Mutating a minibinder against a Pseudomonas SDR family oxidoreductase

Target, an SDR family oxidoreductase from Pseudomonas (possibly one domain of it): MQKLIVTGAANGIGRATVEKAIEAGYFVIGTDKDAAGLKALTHRYGDDVLDTQVADFTDDAVIKRFIPEIYARHQSIYALINNAGIYHGKSIYAYSDDEVDDILNVNLKALVYLSKDFAEREMRHEASRCIVNIASVAGEVGSCDALYPRSGR

Starting binder: MSFELEEGQIRTFVVEINDDYYLVIIFKIGDKLNLVLWKLDADEPDYEILSVELLPDGKTVRAKVRAKADGKEYIADVKVDGRRATATLRPAN

Structure prediction before any mutation:
Amino acid sequence: MQKLIVTGAANGIGRATVEKAIEAGYFVIGTDKDAAGLKALTHRYGDDVLDTQVADFTDDAVIKRFIPEIYARHQSIYALINNAGIYHGKSIYAYSDDEVDDILNVNLKALVYLSKDFAEREMRHEASRCIVNIASVAGEVGSCDALYPRSGR
Amino acid sequence: MSFELEEGQIRTFVVEINDDYYLVIIFKIGDKLNLVLWKLDADEPDYEILSVELLPDGKTVRAKVRAKADGKEYIADVKVDGRRATATLRPAN
Repeated sequence: MQKLIVTGAANGIGRATVEKAIEAGYFVIGTDKDAAGLKALTHRYGDDVLDTQVADFTDDAVIKRFIPEIYARHQSIYALINNAGIYHGKSIYAYSDDEVDDILNVNLKALVYLSKDFAEREMRHEASRCIVNIASVAGEVGSCDALYPRSGR
Repeated sequence: MSFELEEGQIRTFVVEINDDYYLVIIFKIGDKLNLVLWKLDADEPDYEILSVELLPDGKTVRAKVRAKADGKEYIADVKVDGRRATATLRPAN
């Protein structure tokens, strides 16, 4: 059973994503700052299909330890679905040069660091891996971008 | 046909350049393309992004970047083809 990480899992689009993924036969690792919302999910779904972790990505230390803590309990994760804290466009900033230096929107910072840590751990696997970014208030839409050339085998 | 990126959409790839793997993130703010380039075994991003543009082929995002290590400028070309991307990195001149 393939595993997915879903951020912002407690409410809204993230919660719907968790529910759809479980229906599709995935094991879901859901995270959100809303501990009560995550607890409601675990009451609805058993621990054979869902694991949750409370995380507040406004805290840099939480961002940096999140993926390592997931991998202390799980291995071989197929996809990361970034949903937490992402707003339609106006909260996302370019990482373009020294004058923009190091001012990342909190939402973009979490997405970048989680994606980096996930990709670093899942690189060199023979099976493909996927990152989906859900960023639009207008409704949705992630694309499942392949992480690396699985090589022309 | 053409690589399209709506406002608020974020595309994320891992590409290989000269035996190193890089996280590449492409997104738009307004009509301006932006790019993150981060070597996966590095603790911090290696490059400052100076400019980003979509080339006329509609599939290649070109970034001029400055390496933090030596201050020299490079051209990073990221060619997007569906859900995959390839990239090159070369001195700017």

All structures here were modeled, so every effect on binding is a prediction rather than a measurement.

Mutant 1. Tyr21Ala removed an aromatic ring from the binder's second strand, where it had rested on target Met123. The mutant was expected to bind about as well as the starting design, which remained the reference. Ala21 made no lasting contact, while binder Glu16 came to lie against target Pro149. The ring appeared dispensable in this design.

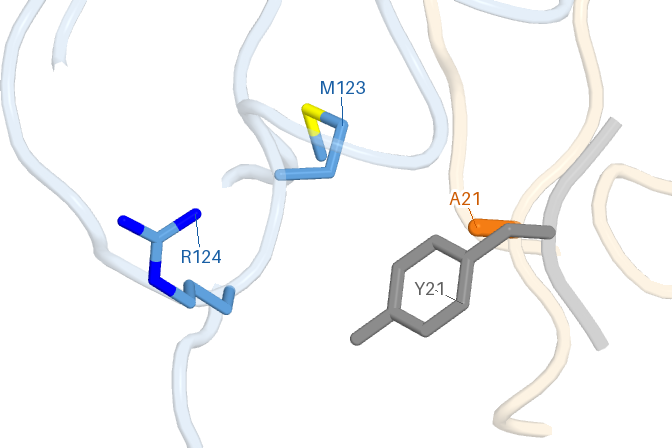
Tyr21Ala beside target Met123 and Arg124, with the old side chain in gray, the new one in orange and target residues in blue. These views use one predicted model apiece and draw its polar contacts as dashes; the text goes by what most predictions agree on, which may be fewer bonds.

Mutant 2. Trp38Phe + Arg83Asn changed a third-strand residue lying against target Val112, Tyr113 and Lys116, and a loop residue that grazed target Cys144 and Asp145. This was expected to be a stronger binder and became the reference. Phe38 kept the tryptophan's partners, and Asn83 lightly touched target Cys144 and Ala146. The binder shifted, bringing its Ile10 onto target Ile86, while its Glu44 gained a salt bridge to target Lys64 and a hydrogen bond to Tyr113. The smaller side chains may have allowed better seating, though their effects could not be separated.

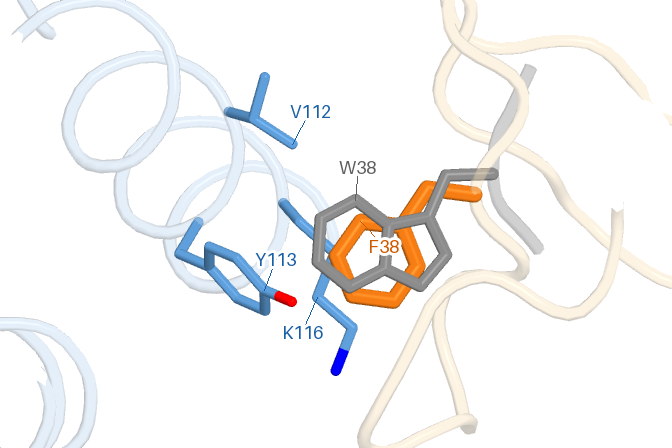
Trp38Phe with target Val112, Tyr113 and Lys116.

Mutant 3. Phe27Met replaced a second-strand ring that sat on target Leu108. A stronger binder was predicted, and the mutation was carried forward. Met27 lay on the same leucine. Elsewhere, binder Arg11 gained a hydrogen bond to target Ser143 and binder Tyr21 reached target Pro149, while binder Ile29 left target Leu104. A flexible hydrophobic chain perhaps fitted this helix surface better than a rigid ring.

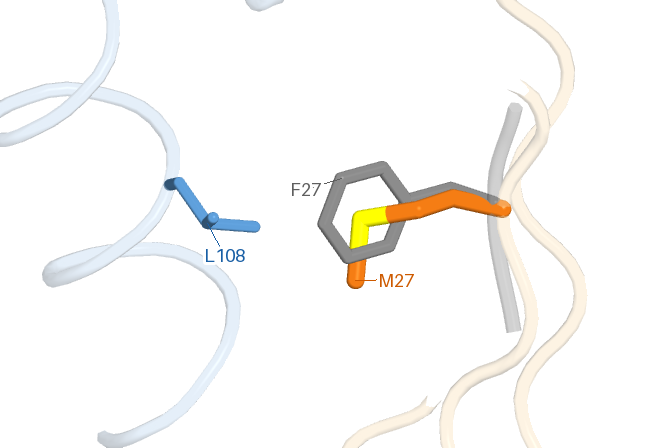
Phe27Met with target Leu108.

Mutant 4. Glu7Gly + Asn34Arg altered a loop residue that brushed target Tyr87 and a third-strand residue with no consistent partner. The pair was expected to give a weaker binder, so the reference stood. Arg34 formed a salt bridge with target Asp101 and leaned on Leu104, and Gly7 skimmed target Val141, Gly142 and Ser143. The binder moved, and its Glu44 stopped resting on target Tyr113. Glycine may have loosened the loop enough to outweigh the new charge pair.

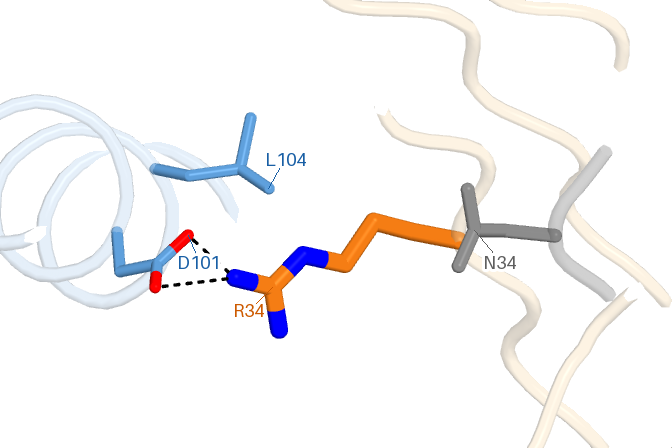
Asn34Arg with target Asp101 and Leu104.

Mutant 5. In Leu23Thr + Glu44Leu, the second-strand leucine had lain against target Ser115 and Lys116, and the loop glutamate had paired with target Lys64 and hydrogen-bonded to Tyr113. The result was expected to be a much weaker binder and was dropped. The model could not place it reliably, so no new contacts could be read. Threonine offers less nonpolar surface and leucine cannot form a salt bridge; either loss might have been responsible.

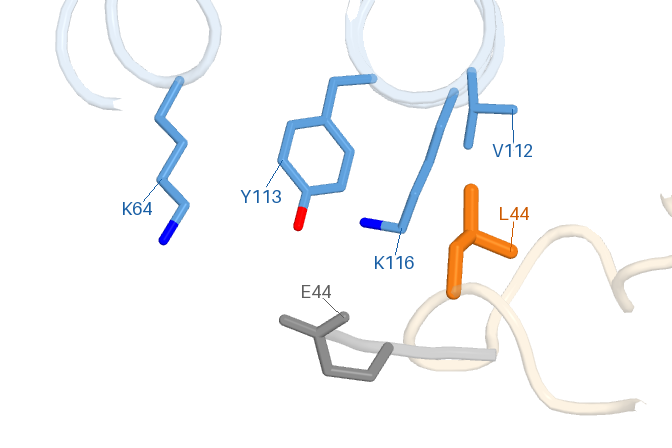
Glu44Leu with target Lys64, Val112, Tyr113 and Lys116.

Mutant 6. Ile25Val + Asn34Arg shortened a second-strand side chain touching target Leu111 and Val112, and again replaced the unpartnered asparagine. Expected to be a stronger binder, this mutant took over as the reference. Val25 only grazed the isoleucine's partners, while Arg34 again formed a salt bridge with target Asp101. That charge pair was a plausible source of the gain, which would implicate Glu7Gly in mutant 4, but a benefit from the valine could not be excluded.

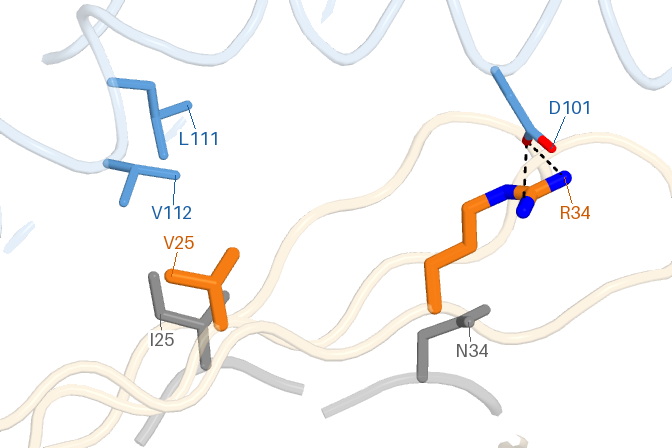
Asn34Arg and Ile25Val with target Asp101, Leu111 and Val112.

Mutant 7. Phe38Gln put an amide in place of the ring lying on target Val112, Tyr113 and Lys116. The prediction was a weaker binder, and Phe38 was retained. Gln38 still reached Val112 and Lys116 but not Tyr113, and binder Glu44 lost its hold on target Lys64 and Tyr113. New contacts by binder Ile10, Thr12 and Leu23 did not compensate. The ring probably both covered this helical patch and helped position the nearby loop.

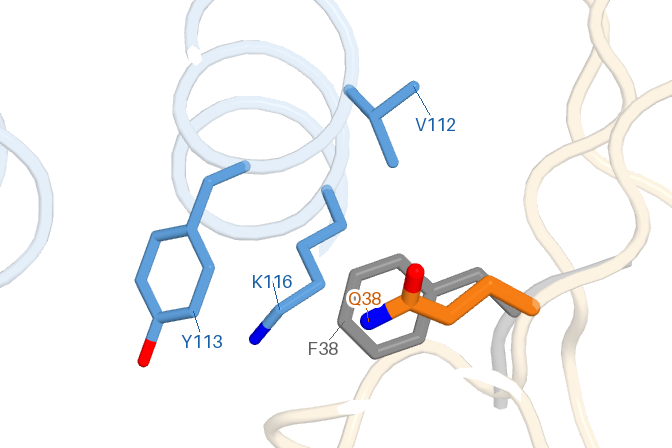
Phe38Gln with target Val112, Tyr113 and Lys116.

Mutant 8. Arg11Lys + Glu44Met changed the first-strand arginine that bonded to target Ser143 and Asp145, along with the glutamate that engaged target Lys64 and Tyr113. This mutant was expected to be a weaker binder than the reference and was set aside. Lys11 reproduced the arginine's hydrogen bond and salt bridge, whereas Met44 merely brushed Tyr113. Losing the acid was therefore the likelier cause, consistent with mutant 5, although neither mutant tested it alone.

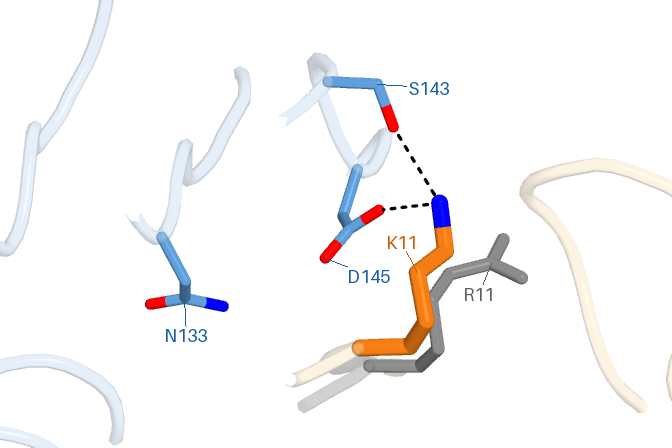
Arg11Lys with target Asn133, Ser143 and Asp145.

Mutant 9. Thr12Lys + Asn83Ile replaced a first-strand residue with a backbone hydrogen bond to target Asp145, and a loop residue loosely touching target Cys144, Asp145, Ala146 and Tyr148. A much weaker binder was expected, and neither mutation was kept. No dependable bound arrangement emerged. Thr12 had lain against target Ile131 in the starting design, so a long charged chain may have fitted poorly there, but the isoleucine could also have contributed.

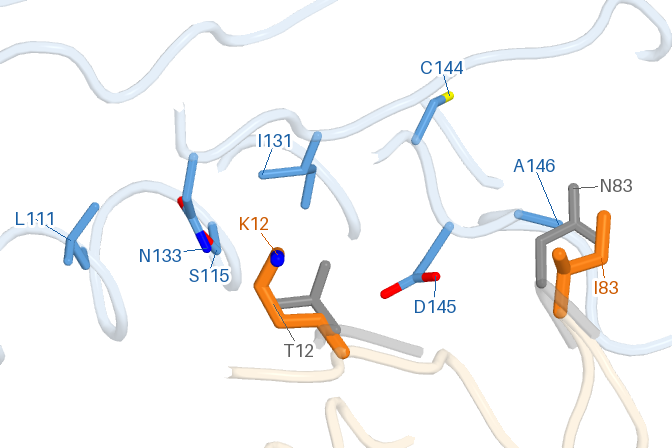
Thr12Lys and Asn83Ile with target Leu111, Ser115, Ile131, Asn133, Cys144, Asp145 and Ala146.

Mutant 10. Gly8Pro + Ile29Leu changed a loop glycine in faint contact with target Tyr87 and Ala135, and a second-strand residue resting on target Val100 and Leu104. The mutant was expected to be a stronger binder, and both mutations entered the reference. Pro8 nestled among target Ile86, Tyr87, Ile92 and Ala135, while Leu29 lay against target Ile92 and Tyr95. Binder Ile10 added target Leu108 and Ala135, and binder Phe13 met target Asp145, although binder Arg11 lost its bond to target Ser143. Fuller hydrophobic packing and a stiffer loop were plausible reasons, with the credit undivided between the mutations.

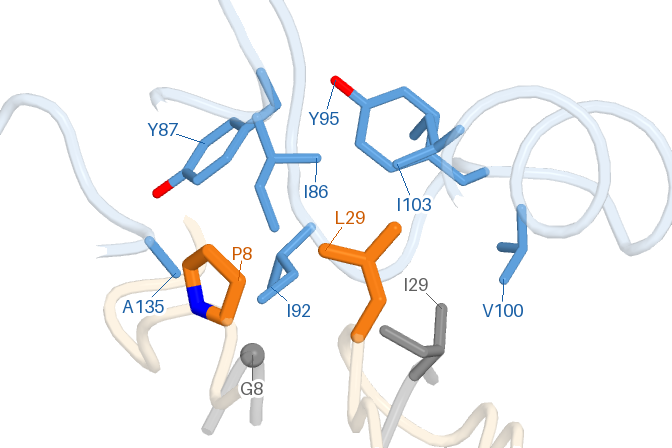
Ile29Leu and Gly8Pro with target Ile86, Tyr87, Ile92, Tyr95, Val100, Ile103 and Ala135.

Mutant 11. Lys32Glu reversed the charge of a third-strand residue lying along target Ser96, Asp97 and Val100. This single mutation was expected to make a much weaker binder and was discarded. Glu32 found no stable partner, and binder Pro8, Ile10 and Val14 lost contact with target Ile92, Leu108 and Met123, respectively. Repulsion from target Asp97 probably unsettled the wider interface.

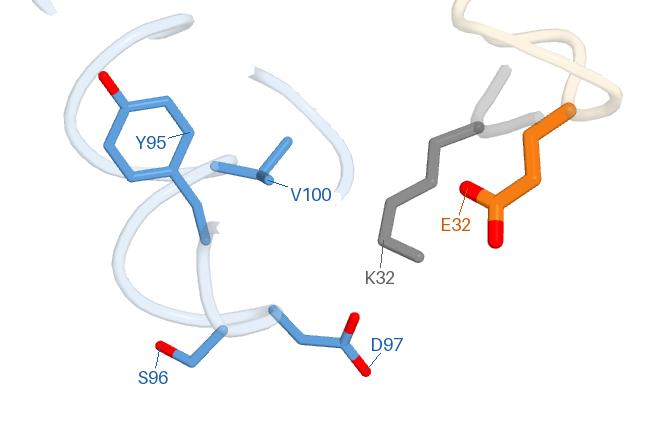
Lys32Glu with target Tyr95, Ser96, Asp97 and Val100.

Mutant 12. Arg34Met + Asp41Gln replaced the arginine, which by now formed salt bridges with target Asp97 and Asp101, hydrogen-bonded to the Asp97 backbone and lay over Val100 and Leu104. The loop aspartate had only skimmed target Glu120. The models pointed to a much weaker binder, leaving the reference unchanged. Met34 held only Leu104, while Gln41 settled against Glu120 with a backbone hydrogen bond. Since position 41 gained contact, the missing positive charge at 34 seemed the more probable cause.

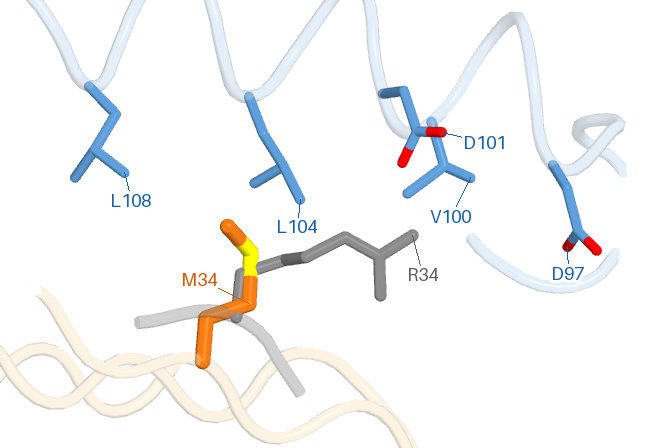
Arg34Met with target Asp97, Val100, Asp101, Leu104 and Leu108.

Mutant 13. Arg11Ala + Arg84His removed the arginine paired with target Asp145 and a seventh-strand arginine resting on target Ala146. It was expected to be a much weaker binder and went no further. Ala11 scarcely reached target Asn133 and Asp145, and His84 just brushed target Tyr148. Binder Asn83 also lost its hydrogen bonds to the backbone of target Cys144 and Ala146. The grip on this target loop seemed to have loosened, possibly because the salt bridge was gone.

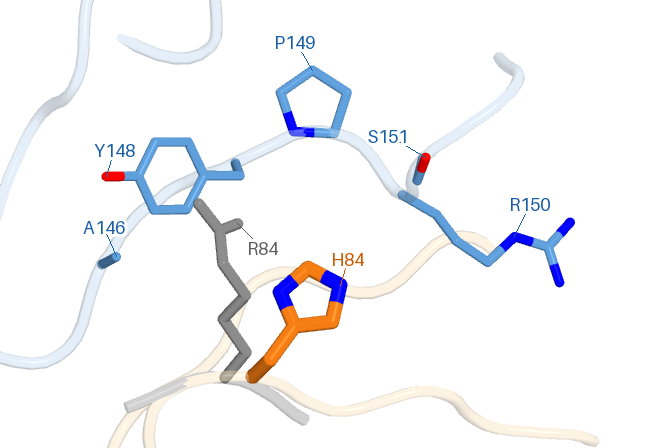
Arg84His with target Ala146, Tyr148, Pro149, Arg150 and Ser151.

Mutant 14. Arg34Glu + Phe38Tyr reversed the charge facing target Asp97 and Asp101 and added a hydroxyl to the ring on target Val112, Tyr113 and Lys116. The reference stayed, as this was expected to be a much weaker binder. Glu34 had no persistent contact, and Tyr38 retained only Lys116. An acid facing acids was probably repelled, as in mutant 11, so the cost of the tyrosine itself remained uncertain.

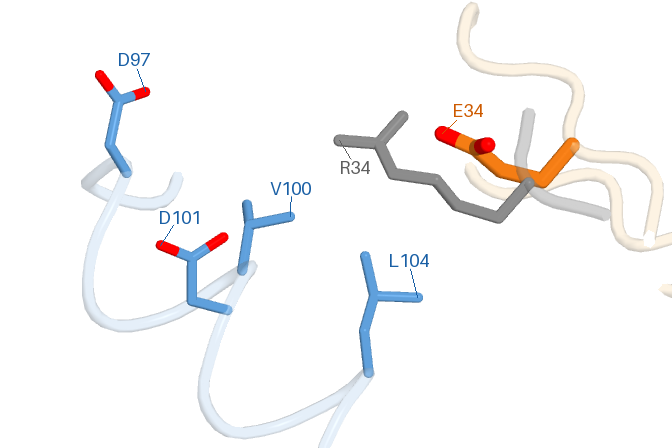
Arg34Glu with target Asp97, Val100, Asp101 and Leu104.

Mutant 15. Val14Phe + Phe38Asp enlarged a first-strand residue touching target Met123, Leu147 and Pro149, and replaced the ring on target Val112, Tyr113 and Lys116 with an acid. Together they were expected to yield a much weaker binder and were not adopted. Phe14 reached target Ala119 and Ile131 but left Pro149, and Asp38 hardly touched Val112 and Lys116. Binder Leu40 lost its packing and backbone hydrogen bond with target Lys116. Removing the ring at 38 probably hurt, as in mutant 7, and crowding at 14 may have added to it.

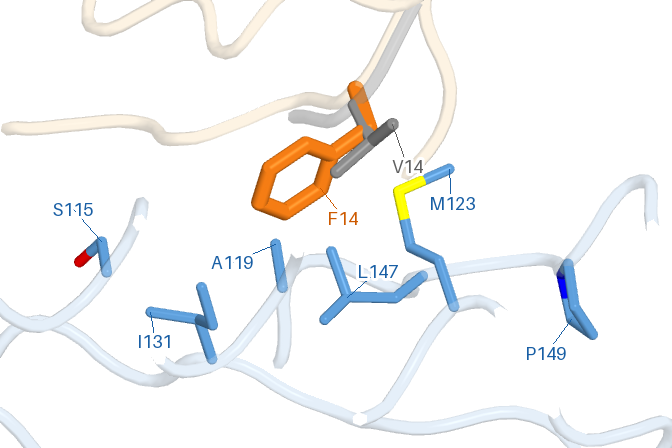
Val14Phe with target Ser115, Ala119, Met123, Ile131, Leu147 and Pro149.

Mutant 16. Pro8Arg replaced the loop proline set among target Ile86, Tyr87, Ile92 and Ala135. A much weaker binder was predicted, so the proline stayed. Arg8 kept only Tyr87, and binder Ile10, Phe13 and Val14 each lost contacts along the first strand. This largely nonpolar site appeared to suit a compact, rigid residue better than a long charged one.

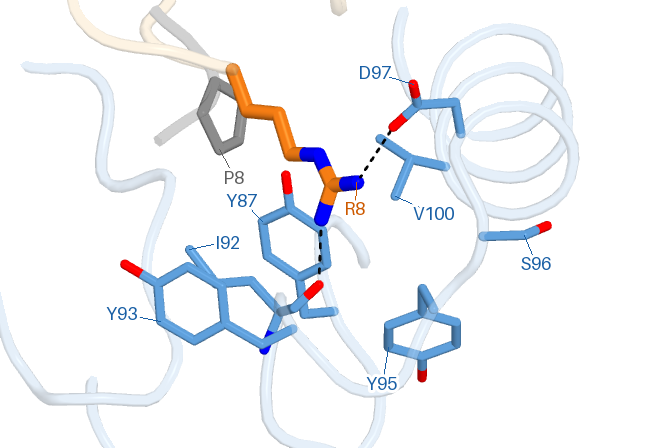
Pro8Arg, with the old binder laid onto the new pose, beside target Tyr87, Ile92, Tyr93, Tyr95, Ser96, Asp97 and Val100.

Mutant 17. Asn83Arg + Arg84Ser changed the asparagine bonded to the backbone of target Cys144 and Ala146, and its neighbor resting on Ala146. Predicted binding was about the same, and the reference was kept. Arg83 preserved the backbone-to-backbone hydrogen bond with Ala146, which needs no particular side chain, while Ser84 made no regular contact. The apparent dispensability of Arg84 cast suspicion on Arg11Ala in mutant 13, although histidine might have carried its own cost.

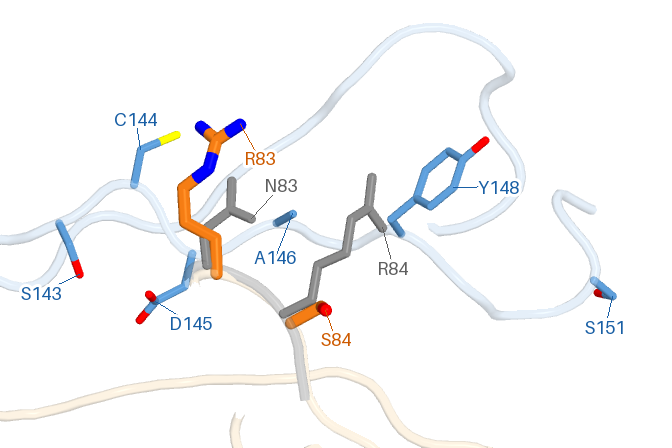
Asn83Arg and Arg84Ser with target Ser143, Cys144, Asp145, Ala146, Tyr148 and Ser151.

Mutant 18. Glu6Leu + Tyr21Phe altered a loop glutamate hydrogen-bonded to target Tyr93, and the tyrosine lying on target Met123, Arg124 and Pro149. The mutant was expected to be neither a stronger nor a weaker binder, and the reference held. Leu6 grazed target Glu140, and Phe21 kept only Met123. Binder Met27 gained target Ile103 as binder Pro8 lost target Ile92. The mutated positions seemed to contribute little, echoing mutant 1 for position 21.

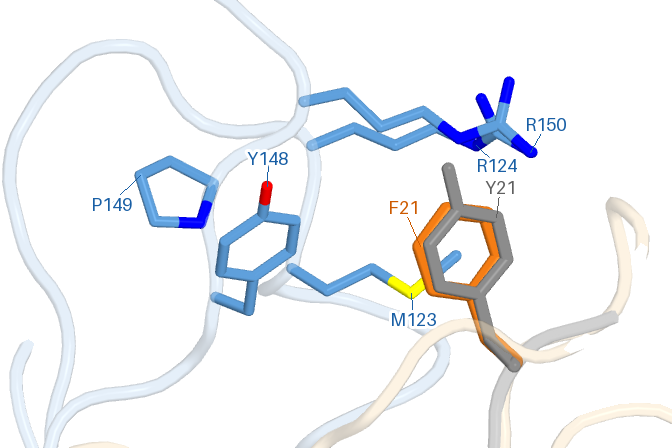
Tyr21Phe with target Met123, Arg124, Tyr148, Pro149 and Arg150.

The best design was mutant 10, carrying Gly8Pro + Ile25Val + Phe27Met + Ile29Leu + Asn34Arg + Trp38Phe + Arg83Asn. Its interface was modeled with confidence, and it was expected to be a much stronger binder than the starting design.

Final binder: MSFELEEPQIRTFVVEINDDYYLVVIMKLGDKLRLVLFKLDADEPDYEILSVELLPDGKTVRAKVRAKADGKEYIADVKVDGNRATATLRPAN

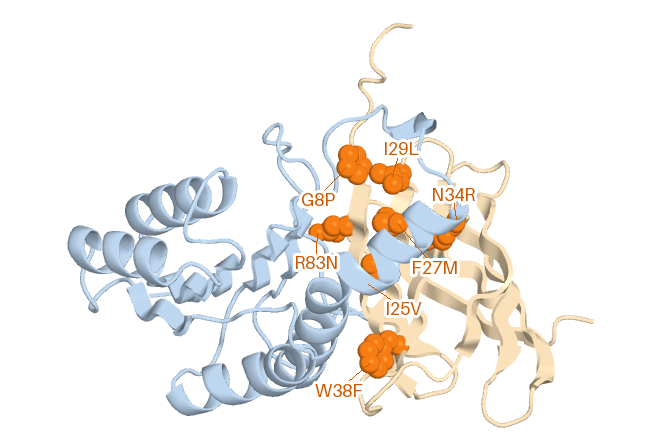
The final complex, with the target in pale blue, the binder in pale orange and side chains that differ from the start as orange spheres.

For this target, the predictions favored a sheet that laid nonpolar side chains against the helices and loops, with complementary charges around them. The preferred binder had a compact proline at 8 near target Ile86, Tyr87 and Ile92, methionine at 27 on target Leu108, and phenylalanine at 38 on target Val112, Tyr113 and Lys116. Binder Ile10, Val14, Leu23, Leu29 and Leu40 extended this packing, though none was tested alone.

The target's acidic patch at Asp97 and Asp101 favored lysine at binder position 32 and arginine at 34. Paired mutations also suggested keeping a positive residue at 11 for target Asp145 and glutamate at 44 for target Lys64 and Tyr113. Binder positions 6, 21, 83 and 84 tolerated some substitutions. The predictions argued against an acid at 32, arginine at 8 and glutamine at 38 and, less directly, against an acid at 34 or 38, glycine at 7, and long or bulky side chains at 12 and 14.